Researcher: One aspartate stands out on this target, a surface antigen domain-containing protein from Pseudomonadota: three neighbouring residues of the starting nanobody's CDR3 loop meet it. Here are both chains, each numbered straight through from its first residue.
Target: MRAVEFATIAAIVMVSIAPSAYSQALGFMDYSPIAYYTTEDNRIADEAGLDALDNYADMTVRKWSNPATGASGTITPLETYSNEAGHTCRKARAIDRTTSPPLQGQFTFHLCKDPEKGWQFVKKK
Starting nanobody: QVQLVESGGGLVQAEGSLRLSCLVSGDISGTFIMGWYRQAPGKQREFVARIAFDGEINYADSVRGRFTISKDNSKKTLYLQMGSLQPEDTAVYYCRLQTFGSYWGQGTQVTVSS

Predicted structure:
């Protein structure tokens, strides 16, 4: 239902009350270290992320780096649980770093492993 | 090996419409956001529209009300329906897939004549 979404956007457009969340979200996407990753950085980061979700215990850090570009990061599973369908879900934290430009970001998220689609981002329960 | 291929660009008259498509191939596990960006000659690439994993949709102010983003999960395709096109919309349009990294398509040219 997208009428609520327009109402939410209208509340956000009440710019005189607070800085626009829409503008801040756009800034995050543009200023995130991930925006500057090369094709190889992406491959390494994705491999590390999926490896962490499949194979790392909660609170165990999975590190990755690309010496050719200076990009690096970590993925740390934080909590493991099951959803209503019985699928394994994990709360995890990613840290991403670049050197050109020198940026760092942190993001916490949830994923559940779908039998057909693999790990999928979800809202926390 | 995620790959993104845009199509549907072309030359269109002002006030016209175009529908862009972005076909996603490869393993898309861990997809957080899908979206469209554009780059006009001599300008920085700018955000146009996105759909987050939870279905939340956002648009740049310059296209709100004229463009509609949508996706078809069964076809692994992201769409951008562009209406009321103006010469200022002329740009190369890129689709983007955000995972633990960030993937970009090759781009498709949209040219809006006055």
């Amino acid at each position: 239902m997208r009428a609520v979404e327009f109402a939410t956007i209208a509340a956000i457009v009440m710019v005189s009350i607070a800085p626009s969340a829409y503008s801040q979200a756009l800034g995050f996407m543009d200023y995130s270290p991930i925006a500057y990753y090369t094709t190889e950085d992406n491959r390494i980061a994705d491999e590390a992320g999926l490896d962490a979700l499949d194979n790392y215990a909660d609170m165990t850090v999975r590190k990755w780096s690309n010496p050719a570009t200076g990009a690096s990061g970590t993925i740390t599973p934080l909590e493991t649980y099951s959803n209503e369908a019985g699928h394994t879900c994990r709360k995890a934290r990613a840290i991403d770093r670049t050197t050109s430009p020198p940026l760092q970001g942190q993001f916490t998220f949830h994923l559940c492993k779908d039998p057909e689609k693999g790990w999928q981002f979800v809202k926390k329960k | 090996q995620v790959q993104l291929v845009e199509s549907g660009g072309g030359l269109v008259q002002a006030e016209g419409s175009l529908r862009l498509s972005c076909l996603v191939s490869g393993d898309i596990s861990g997809t957080f956001i899908m979206g469209w960006y554009r780059q006009a000659p001599g300008k920085q690439r700018e955000f146009v529209a996105r759909i987050a994993f939870d279905g939340e949709i956002n648009y740049a102010d310059s296209v709100r009300g004229r463009f509609t983003i949508s996706k078809d999960n069964s076809k692994k395709t992201l769409y951008l329906q562009m209406g009321s096109l103006q010469p200022e919309d002329t740009a190369v349009y890129y689709c983007r897939l955000q995972t633990f990294g960030s993937y970009w398509g090759q781009g498709t040219q949209v040219t809006v004549s006055s």
The aspartate is Asp46. What surrounds it, and how far can the answers be trusted?

Modeller: Structures and outcomes here are all computed, none measured, so whether any of these designs really binds is unknown. In the starting model, the nanobody's Thr99 and Tyr103 hydrogen-bond to the target's Asp46. Phe100, between them, packs against Asp46, Ala45, Gly49, Leu53, Ile75 and Phe109, and its backbone also bonds to Asp46. At another edge, Phe53 and Asp54 of CDR2 meet the target's Lys123, with a salt bridge from Asp54.

Researcher: Start with CDR1. Phe32 packs on the target's Phe107 and Phe121. What does Phe32Ala do?

Modeller: It scores level with the starting design, so the template stays as it is. Ala32 loses Phe107 but still touches Phe121, and the nanobody's Phe100 now reaches Phe121 too. That new contact may offset the lost ring.

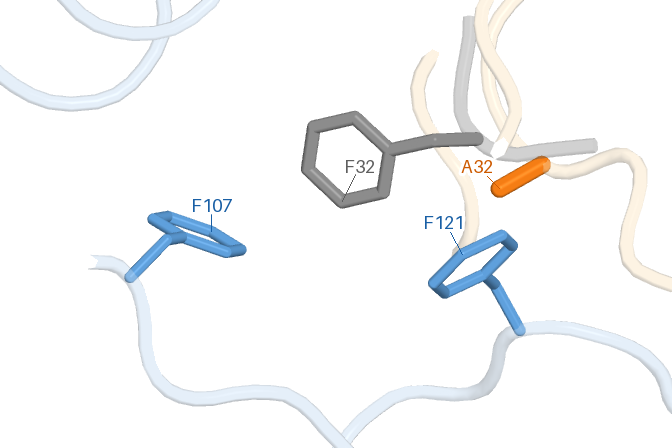
Phe32Ala, with the old side chain in gray, the new one in orange and the target's Phe107 and Phe121 in blue. The close-ups each come from a single predicted structure, whose polar contacts are dashed; some don't hold up in repeat predictions, and the text doesn't count them.

Researcher: The next step joins two loops: Ser29Thr in CDR1 + Gln98Glu in CDR3. Ser29 grazes the target's Leu50, Lys117 and Gln120, while Gln98 grazes Met29 and Ile34. How does the pair fare?

Modeller: The modelled interface improves, and both substitutions enter the template. Thr29 now packs on Leu50 and Glu98 on Ile34, while the nanobody's Ile33 loses Met29 as the pose shifts. Threonine's extra methyl group probably helps it fill space beside a leucine. The two changes come together, so neither can claim the gain.

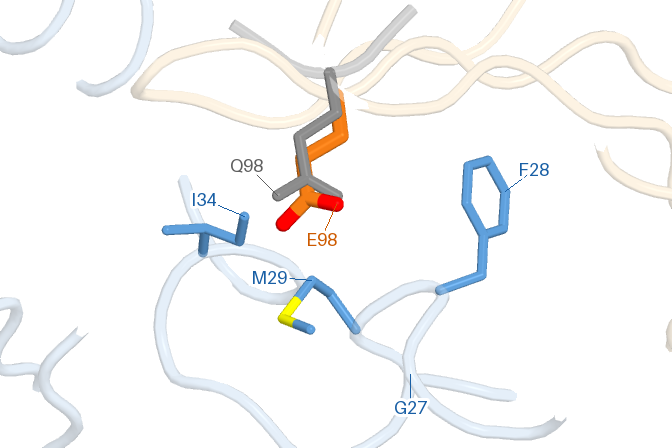
Gln98Glu beside the target's Gly27, Phe28, Met29 and Ile34.

Researcher: Back to CDR1, with Thr31Lys + Ile33Leu. Thr31 only brushes the target's Phe121, and Ile33 now has no steady partner. Does either position have something to give?

Modeller: Nothing shows: the pair scores about the same as the template, which is kept. Lys31 still only brushes Phe121. Leu33 does find the target's Leu26 and Met29, and Phe32 gains Met29 in a shifted pose. More greasy contact is evidently not enough here to raise the prediction.

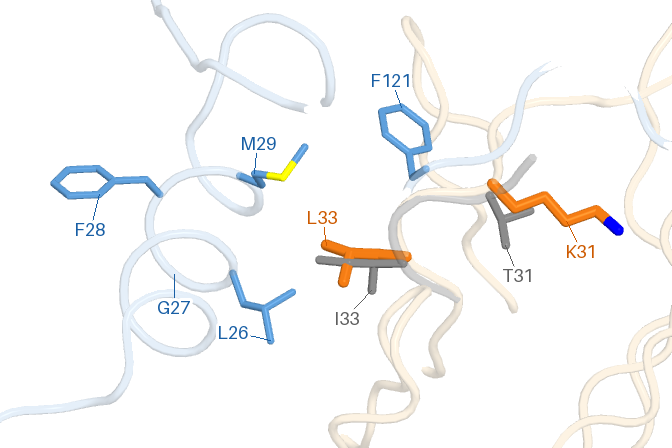
Ile33Leu and Thr31Lys near the target's Leu26, Gly27, Phe28, Met29 and Phe121.

Researcher: Now four substitutions at once: Phe32Leu + Ile33Ser in CDR1, and Arg96Phe + Ser102Ala in CDR3. Arg96 holds a salt bridge to the target's Asp30 and packs on Met29. Ser102 packs on Ile34, and its backbone bonds to Asn42. What happens when all four change?

Modeller: This version is predicted to bind better, and all four join the template. Leu32 keeps Phe121, Ser33 has no steady contact, and Ala102 keeps both the Ile34 packing and the backbone bond to Asn42. Phe96, however, touches nothing steadily, so the salt bridge to Asp30 is gone. The listed contacts don't explain the gain, and it can't be assigned to any one of the four.

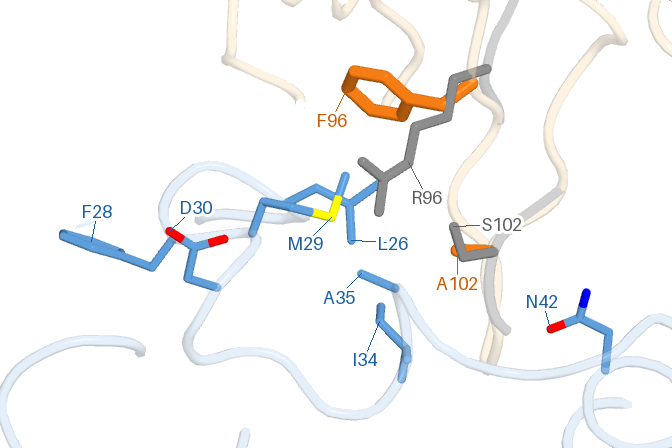
Ser102Ala and Arg96Phe near the target's Leu26, Phe28, Met29, Asp30, Ile34, Ala35 and Asn42.

Researcher: The following step touches all three loops: Gly30Pro in CDR1, Asp54Asn in CDR2, and Phe100Gly + Tyr103Val in CDR3. Gly30 shares a backbone hydrogen bond with the target's Trp119, and the other three have the partners you described at the start. What is the result?

Modeller: The modelled interface deteriorates badly, and the template stands. The prediction no longer settles on one way of docking, so the new side chains have no contacts worth reading. A likely contributor is Phe100Gly, which removes a whole aromatic side chain from the target's Ala45, Gly49, Leu53, Ile75 and Phe109. With four changes together, though, the blame can't be divided.

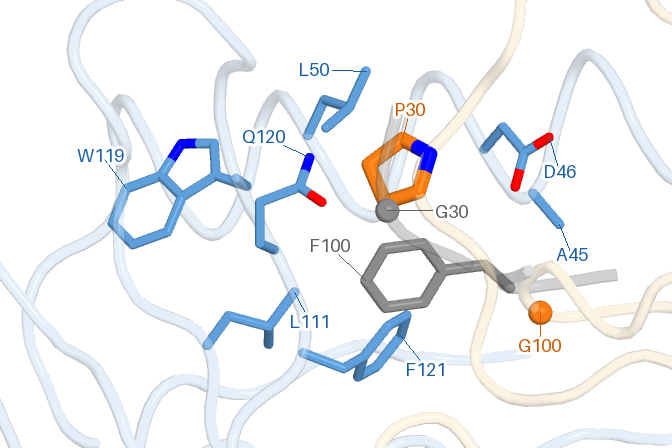
Phe100Gly and Gly30Pro laid onto the earlier pose, with the target's Ala45, Asp46, Leu50, Leu111, Trp119, Gln120 and Phe121.

Researcher: Something milder, then: Asp54Glu + Thr99Ile. The first keeps the negative charge opposite the target's Lys123. The second swaps a polar side chain for a greasy one beside Asp46. Is that tolerated?

Modeller: No, it scores far below the template, which is kept. Glu54 merely grazes Lys123, and the salt bridge is lost. Ile99 packs on Asp46 but gives up threonine's hydrogen bond, although the backbone of Gly101 picks up a bond to the same aspartate. Charge alone seems insufficient at 54, where the longer side chain doesn't keep the contact. How much of the fall belongs to each change is unknown.

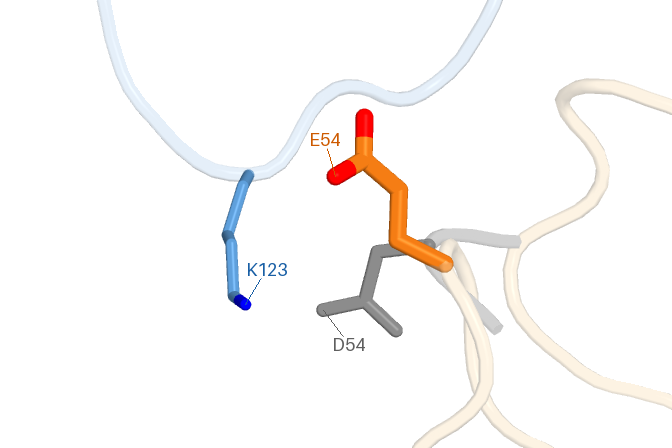
Asp54Glu beside the target's Lys123.

Researcher: Two CDR3 phenylalanines change next: Phe96Val + Phe100Val. Phe96 has no steady target contact, while Phe100 is buried among many. Can valine stand in?

Modeller: The pair is predicted to bind far worse, and the template is unchanged. Again no dependable docked arrangement emerges, so the new contacts can't be described. Valine is greasy but much smaller than phenylalanine, which may leave the space around Phe100 underfilled. Phe96 changed too, so that remains an inference.

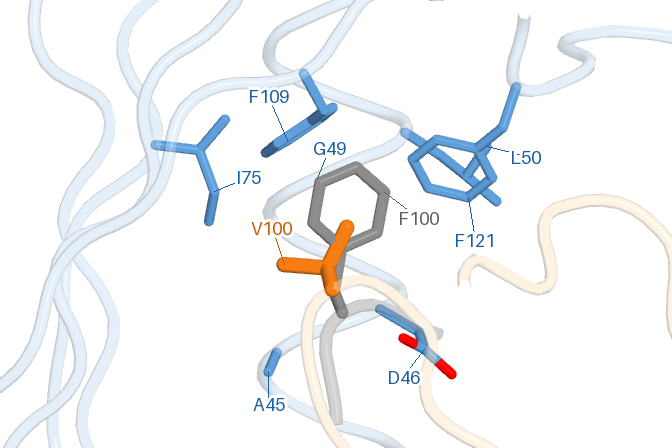
Phe100Val near the target's Ala45, Asp46, Gly49, Leu50, Ile75, Phe109 and Phe121.

Researcher: What about Ser33Ala + Phe96Arg + Glu98Gln + Ala102Ser? Three of these restore the starting residues in CDR3, and Ser33Ala is new in CDR1.

Modeller: The combination scores far below the template and isn't carried forward. On paper it gains plenty: Arg96 recovers its salt bridge to the target's Asp30, Arg50 forms another, Ala33 packs on Leu26, and Leu32 reaches Leu26 and Met29. Ser102 keeps its contacts with Ile34 and Asn42. Against that, Gln98 trades Ile34 for Met29, and Phe100 loses Ala45 as the pose shifts. The contact list doesn't account for so large a drop, and it warns against simply counting salt bridges.

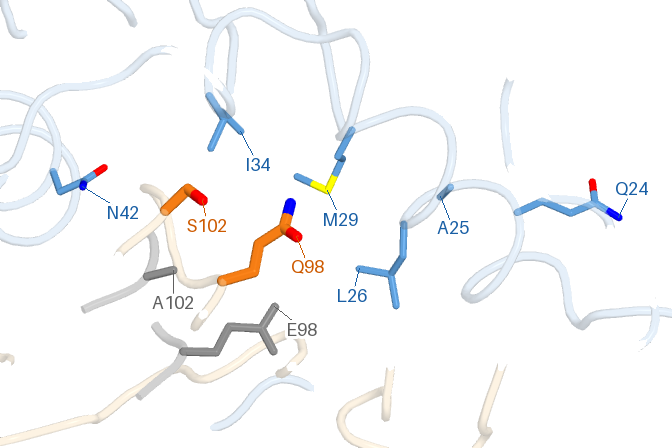
Ala102Ser and Glu98Gln near the target's Gln24, Ala25, Leu26, Met29, Ile34 and Asn42.

Researcher: One change by itself, then: Tyr103Arg in CDR3. Tyr103 packs on the target's Asn42 and hydrogen-bonds to Asp46. Would a positive charge suit that aspartate better?

Modeller: The modelled interface deteriorates, so tyrosine stays in the template. Arg103 does form a salt bridge with Asp46, but its packing on Asn42 goes. The shifted pose also costs Asp54 its salt bridge to Lys123 and Glu98 its contact with Ile34. The new charge pair probably doesn't repay those losses.

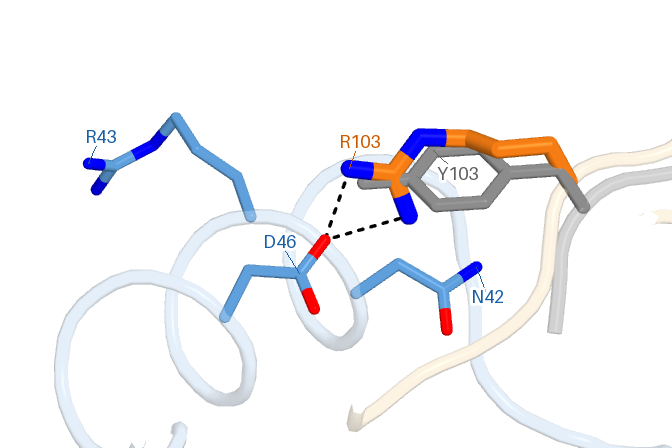
Tyr103Arg beside the target's Asn42, Arg43 and Asp46.

Researcher: Back to two residues already examined, with Asp54Gly in CDR2 + Phe100Leu in CDR3. Leucine is larger than valine. Does it hold the site?

Modeller: It doesn't appear to: the pair is predicted to bind far worse, and the template remains. Once more the model finds no reliable docking. Leucine has bulk but no aromatic ring, while glycine has no charge to offer Lys123. Either loss could matter, and this step can't separate them.

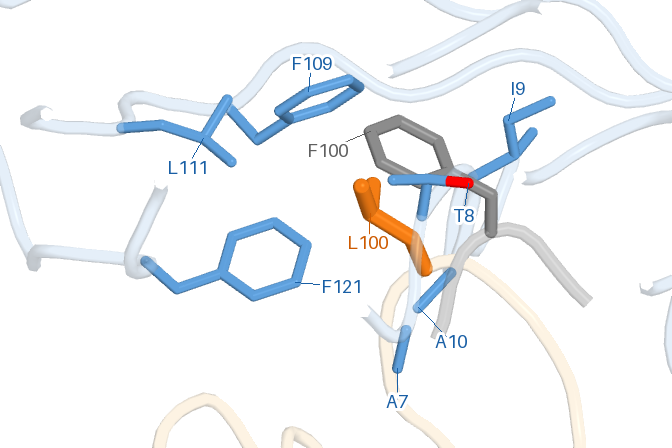
Phe100Leu with the target's Ala7, Thr8, Ile9, Ala10, Phe109, Leu111 and Phe121.

Researcher: Thr99Lys, alone, also puts a positive charge beside Asp46. How does it compare?

Modeller: It scores below the template, so threonine stays. Lys99 packs on Asp46 and forms a salt bridge with it, and Gly101 adds a backbone bond to the same residue. Only threonine's hydrogen bond is lost. The contacts alone would suggest a gain, so they don't explain this result.

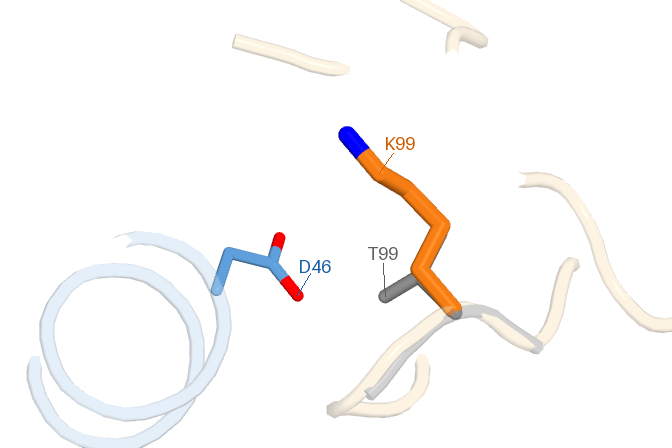
Thr99Lys beside the target's Asp46.

Researcher: In CDR1, Leu32Val trims the side chain that packs on the target's Phe121. Does the smaller residue matter?

Modeller: Hardly; the score is about level, and the template keeps leucine. Val32 still packs on Phe121, and Phe100 reaches that residue as well. Both side chains are greasy, which probably suffices for this contact.

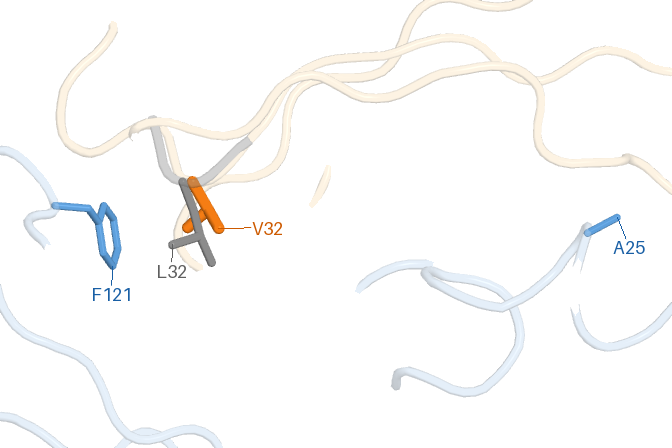
Leu32Val near the target's Ala25 and Phe121.

Researcher: Position 103 again, now with Tyr103Trp. This keeps an aromatic ring but makes it larger. What changes?

Modeller: The modelled interface improves, and Trp103 enters the template. It keeps the packing on Asn42 and the hydrogen bond to Asp46, and adds packing on the target's Arg43. The wider aromatic surface is the likely reason. Because this is a single substitution, the predicted gain belongs to it.

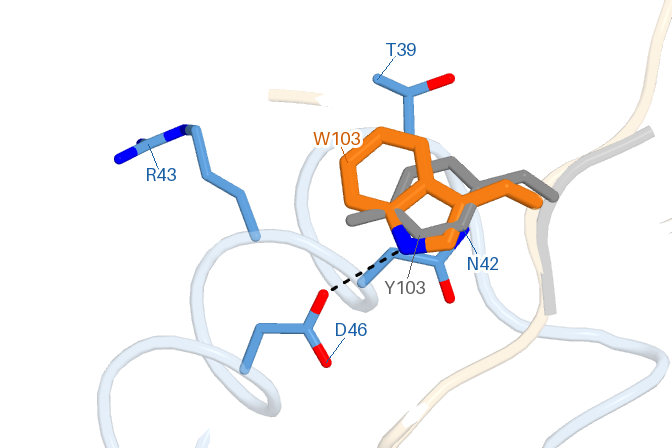
Tyr103Trp beside the target's Thr39, Asn42, Arg43 and Asp46.

Researcher: Next, Thr29Pro + Gly30Arg in CDR1, Ala52Lys in CDR2 and Trp103Tyr in CDR3. Thr29 now packs on the target's Gly118 and Trp119, Gly30 still has its backbone bond to Trp119, and Ala52 has no steady contact. Where does this land?

Modeller: About level with the template, which doesn't change. Arg30 packs on Leu50, Trp119 and Phe121, and its side chain bonds to the backbone of Trp119. Pro29 moves to Asp46, Lys52 finds nothing steady, and Tyr103 gives up Arg43. The shifted pose also costs Phe100 its contact with Leu53. Arg30's new contacts may offset losses elsewhere, but the mixture can't prove it.

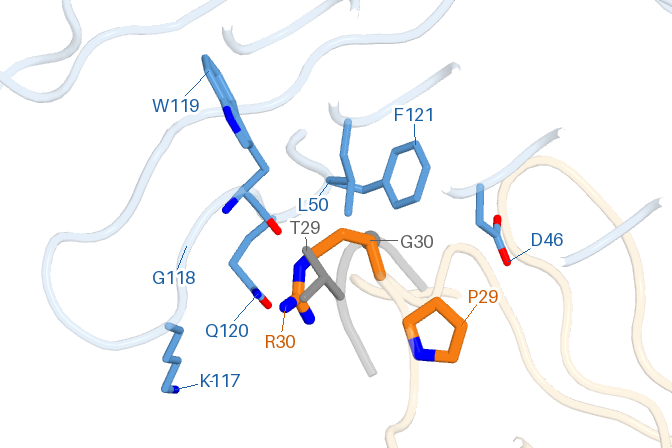
Gly30Arg and Thr29Pro near the target's Asp46, Leu50, Lys117, Gly118, Trp119, Gln120 and Phe121.

Researcher: Phe53 of CDR2 packs on the target's Phe121, Val122 and Lys123. Phe53Glu would place a negative charge near that lysine. Does it pay?

Modeller: It's predicted to bind worse, so phenylalanine stays in the template. Glu53 only skims Gln120 and Phe121, with no steady hold on Lys123. A charged side chain is probably a poor replacement for a greasy ring against Phe121 and Val122.

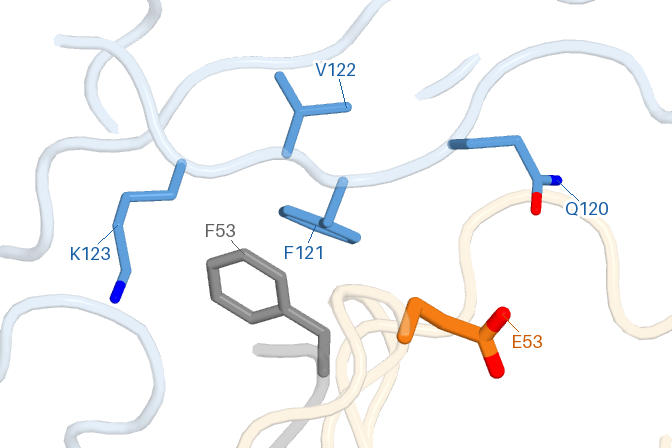
Phe53Glu beside the target's Gln120, Phe121, Val122 and Lys123.

Researcher: And Gly101Ala + Trp103Tyr, both in CDR3? Gly101 only grazes the target's Ile34, Tyr37, Asn42 and Asp46.

Modeller: The pair scores far below the template and is left out. Ala101 packs on Asn42, and Tyr103 keeps its bond to Asp46 but loses Arg43. Phe100 loses Ala45 in the shifted pose. Even a single added methyl group may crowd this tight stretch of loop, though the tyrosine changed alongside it.

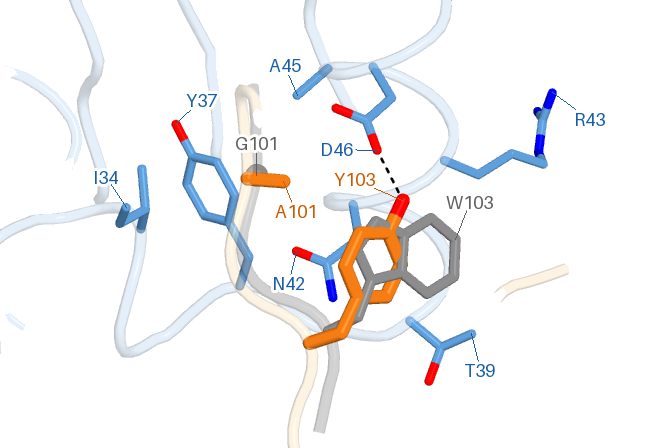
Trp103Tyr and Gly101Ala near the target's Ile34, Tyr37, Thr39, Asn42, Arg43, Ala45 and Asp46.

Researcher: Which design stands at the end?

Modeller: The one carrying Ser29Thr + Phe32Leu + Ile33Ser + Arg96Phe + Gln98Glu + Ser102Ala + Tyr103Trp. It scores far above the starting nanobody.
Final nanobody: QVQLVESGGGLVQAEGSLRLSCLVSGDITGTLSMGWYRQAPGKQREFVARIAFDGEINYADSVRGRFTISKDNSKKTLYLQMGSLQPEDTAVYYCFLETFGAWWGQGTQVTVSS

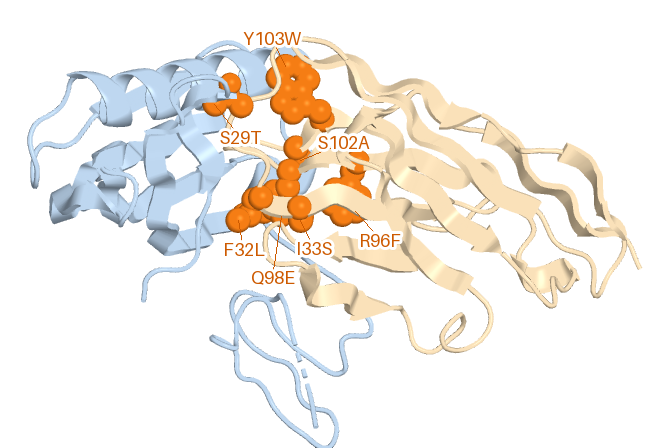
The whole final complex, target in pale blue and nanobody in pale orange, with the side chains that differ from the start as orange spheres.

Researcher: So what does this target want from a binder?

Modeller: The predictions favor an aromatic anchor at 100, set among the target's Ala45, Asp46, Gly49, Leu53 and Ile75. Glycine, valine and leucine there all coincide with large losses, though always alongside other changes. At 103 they favor a broad aromatic that also hydrogen-bonds to Asp46: tryptophan over tyrosine, and tyrosine over arginine. Thr99 is best left small and polar, since lysine alone does worse despite its salt bridge.

In CDR2, Phe53 should stay greasy against Phe121 and Val122. Asp54 looks worth keeping for Lys123, as every replacement sits in a much weaker design, but none was tried alone. Position 32 is forgiving, needing only something greasy near Phe121. Glu98 and Ala102 belong to the favored design, though their own shares are unproven, and Gly101 is safer left alone. Above all, avoid trading well-packed aromatics for extra charge: a new salt bridge to Asp46 or Asp30 never comes with a better prediction here.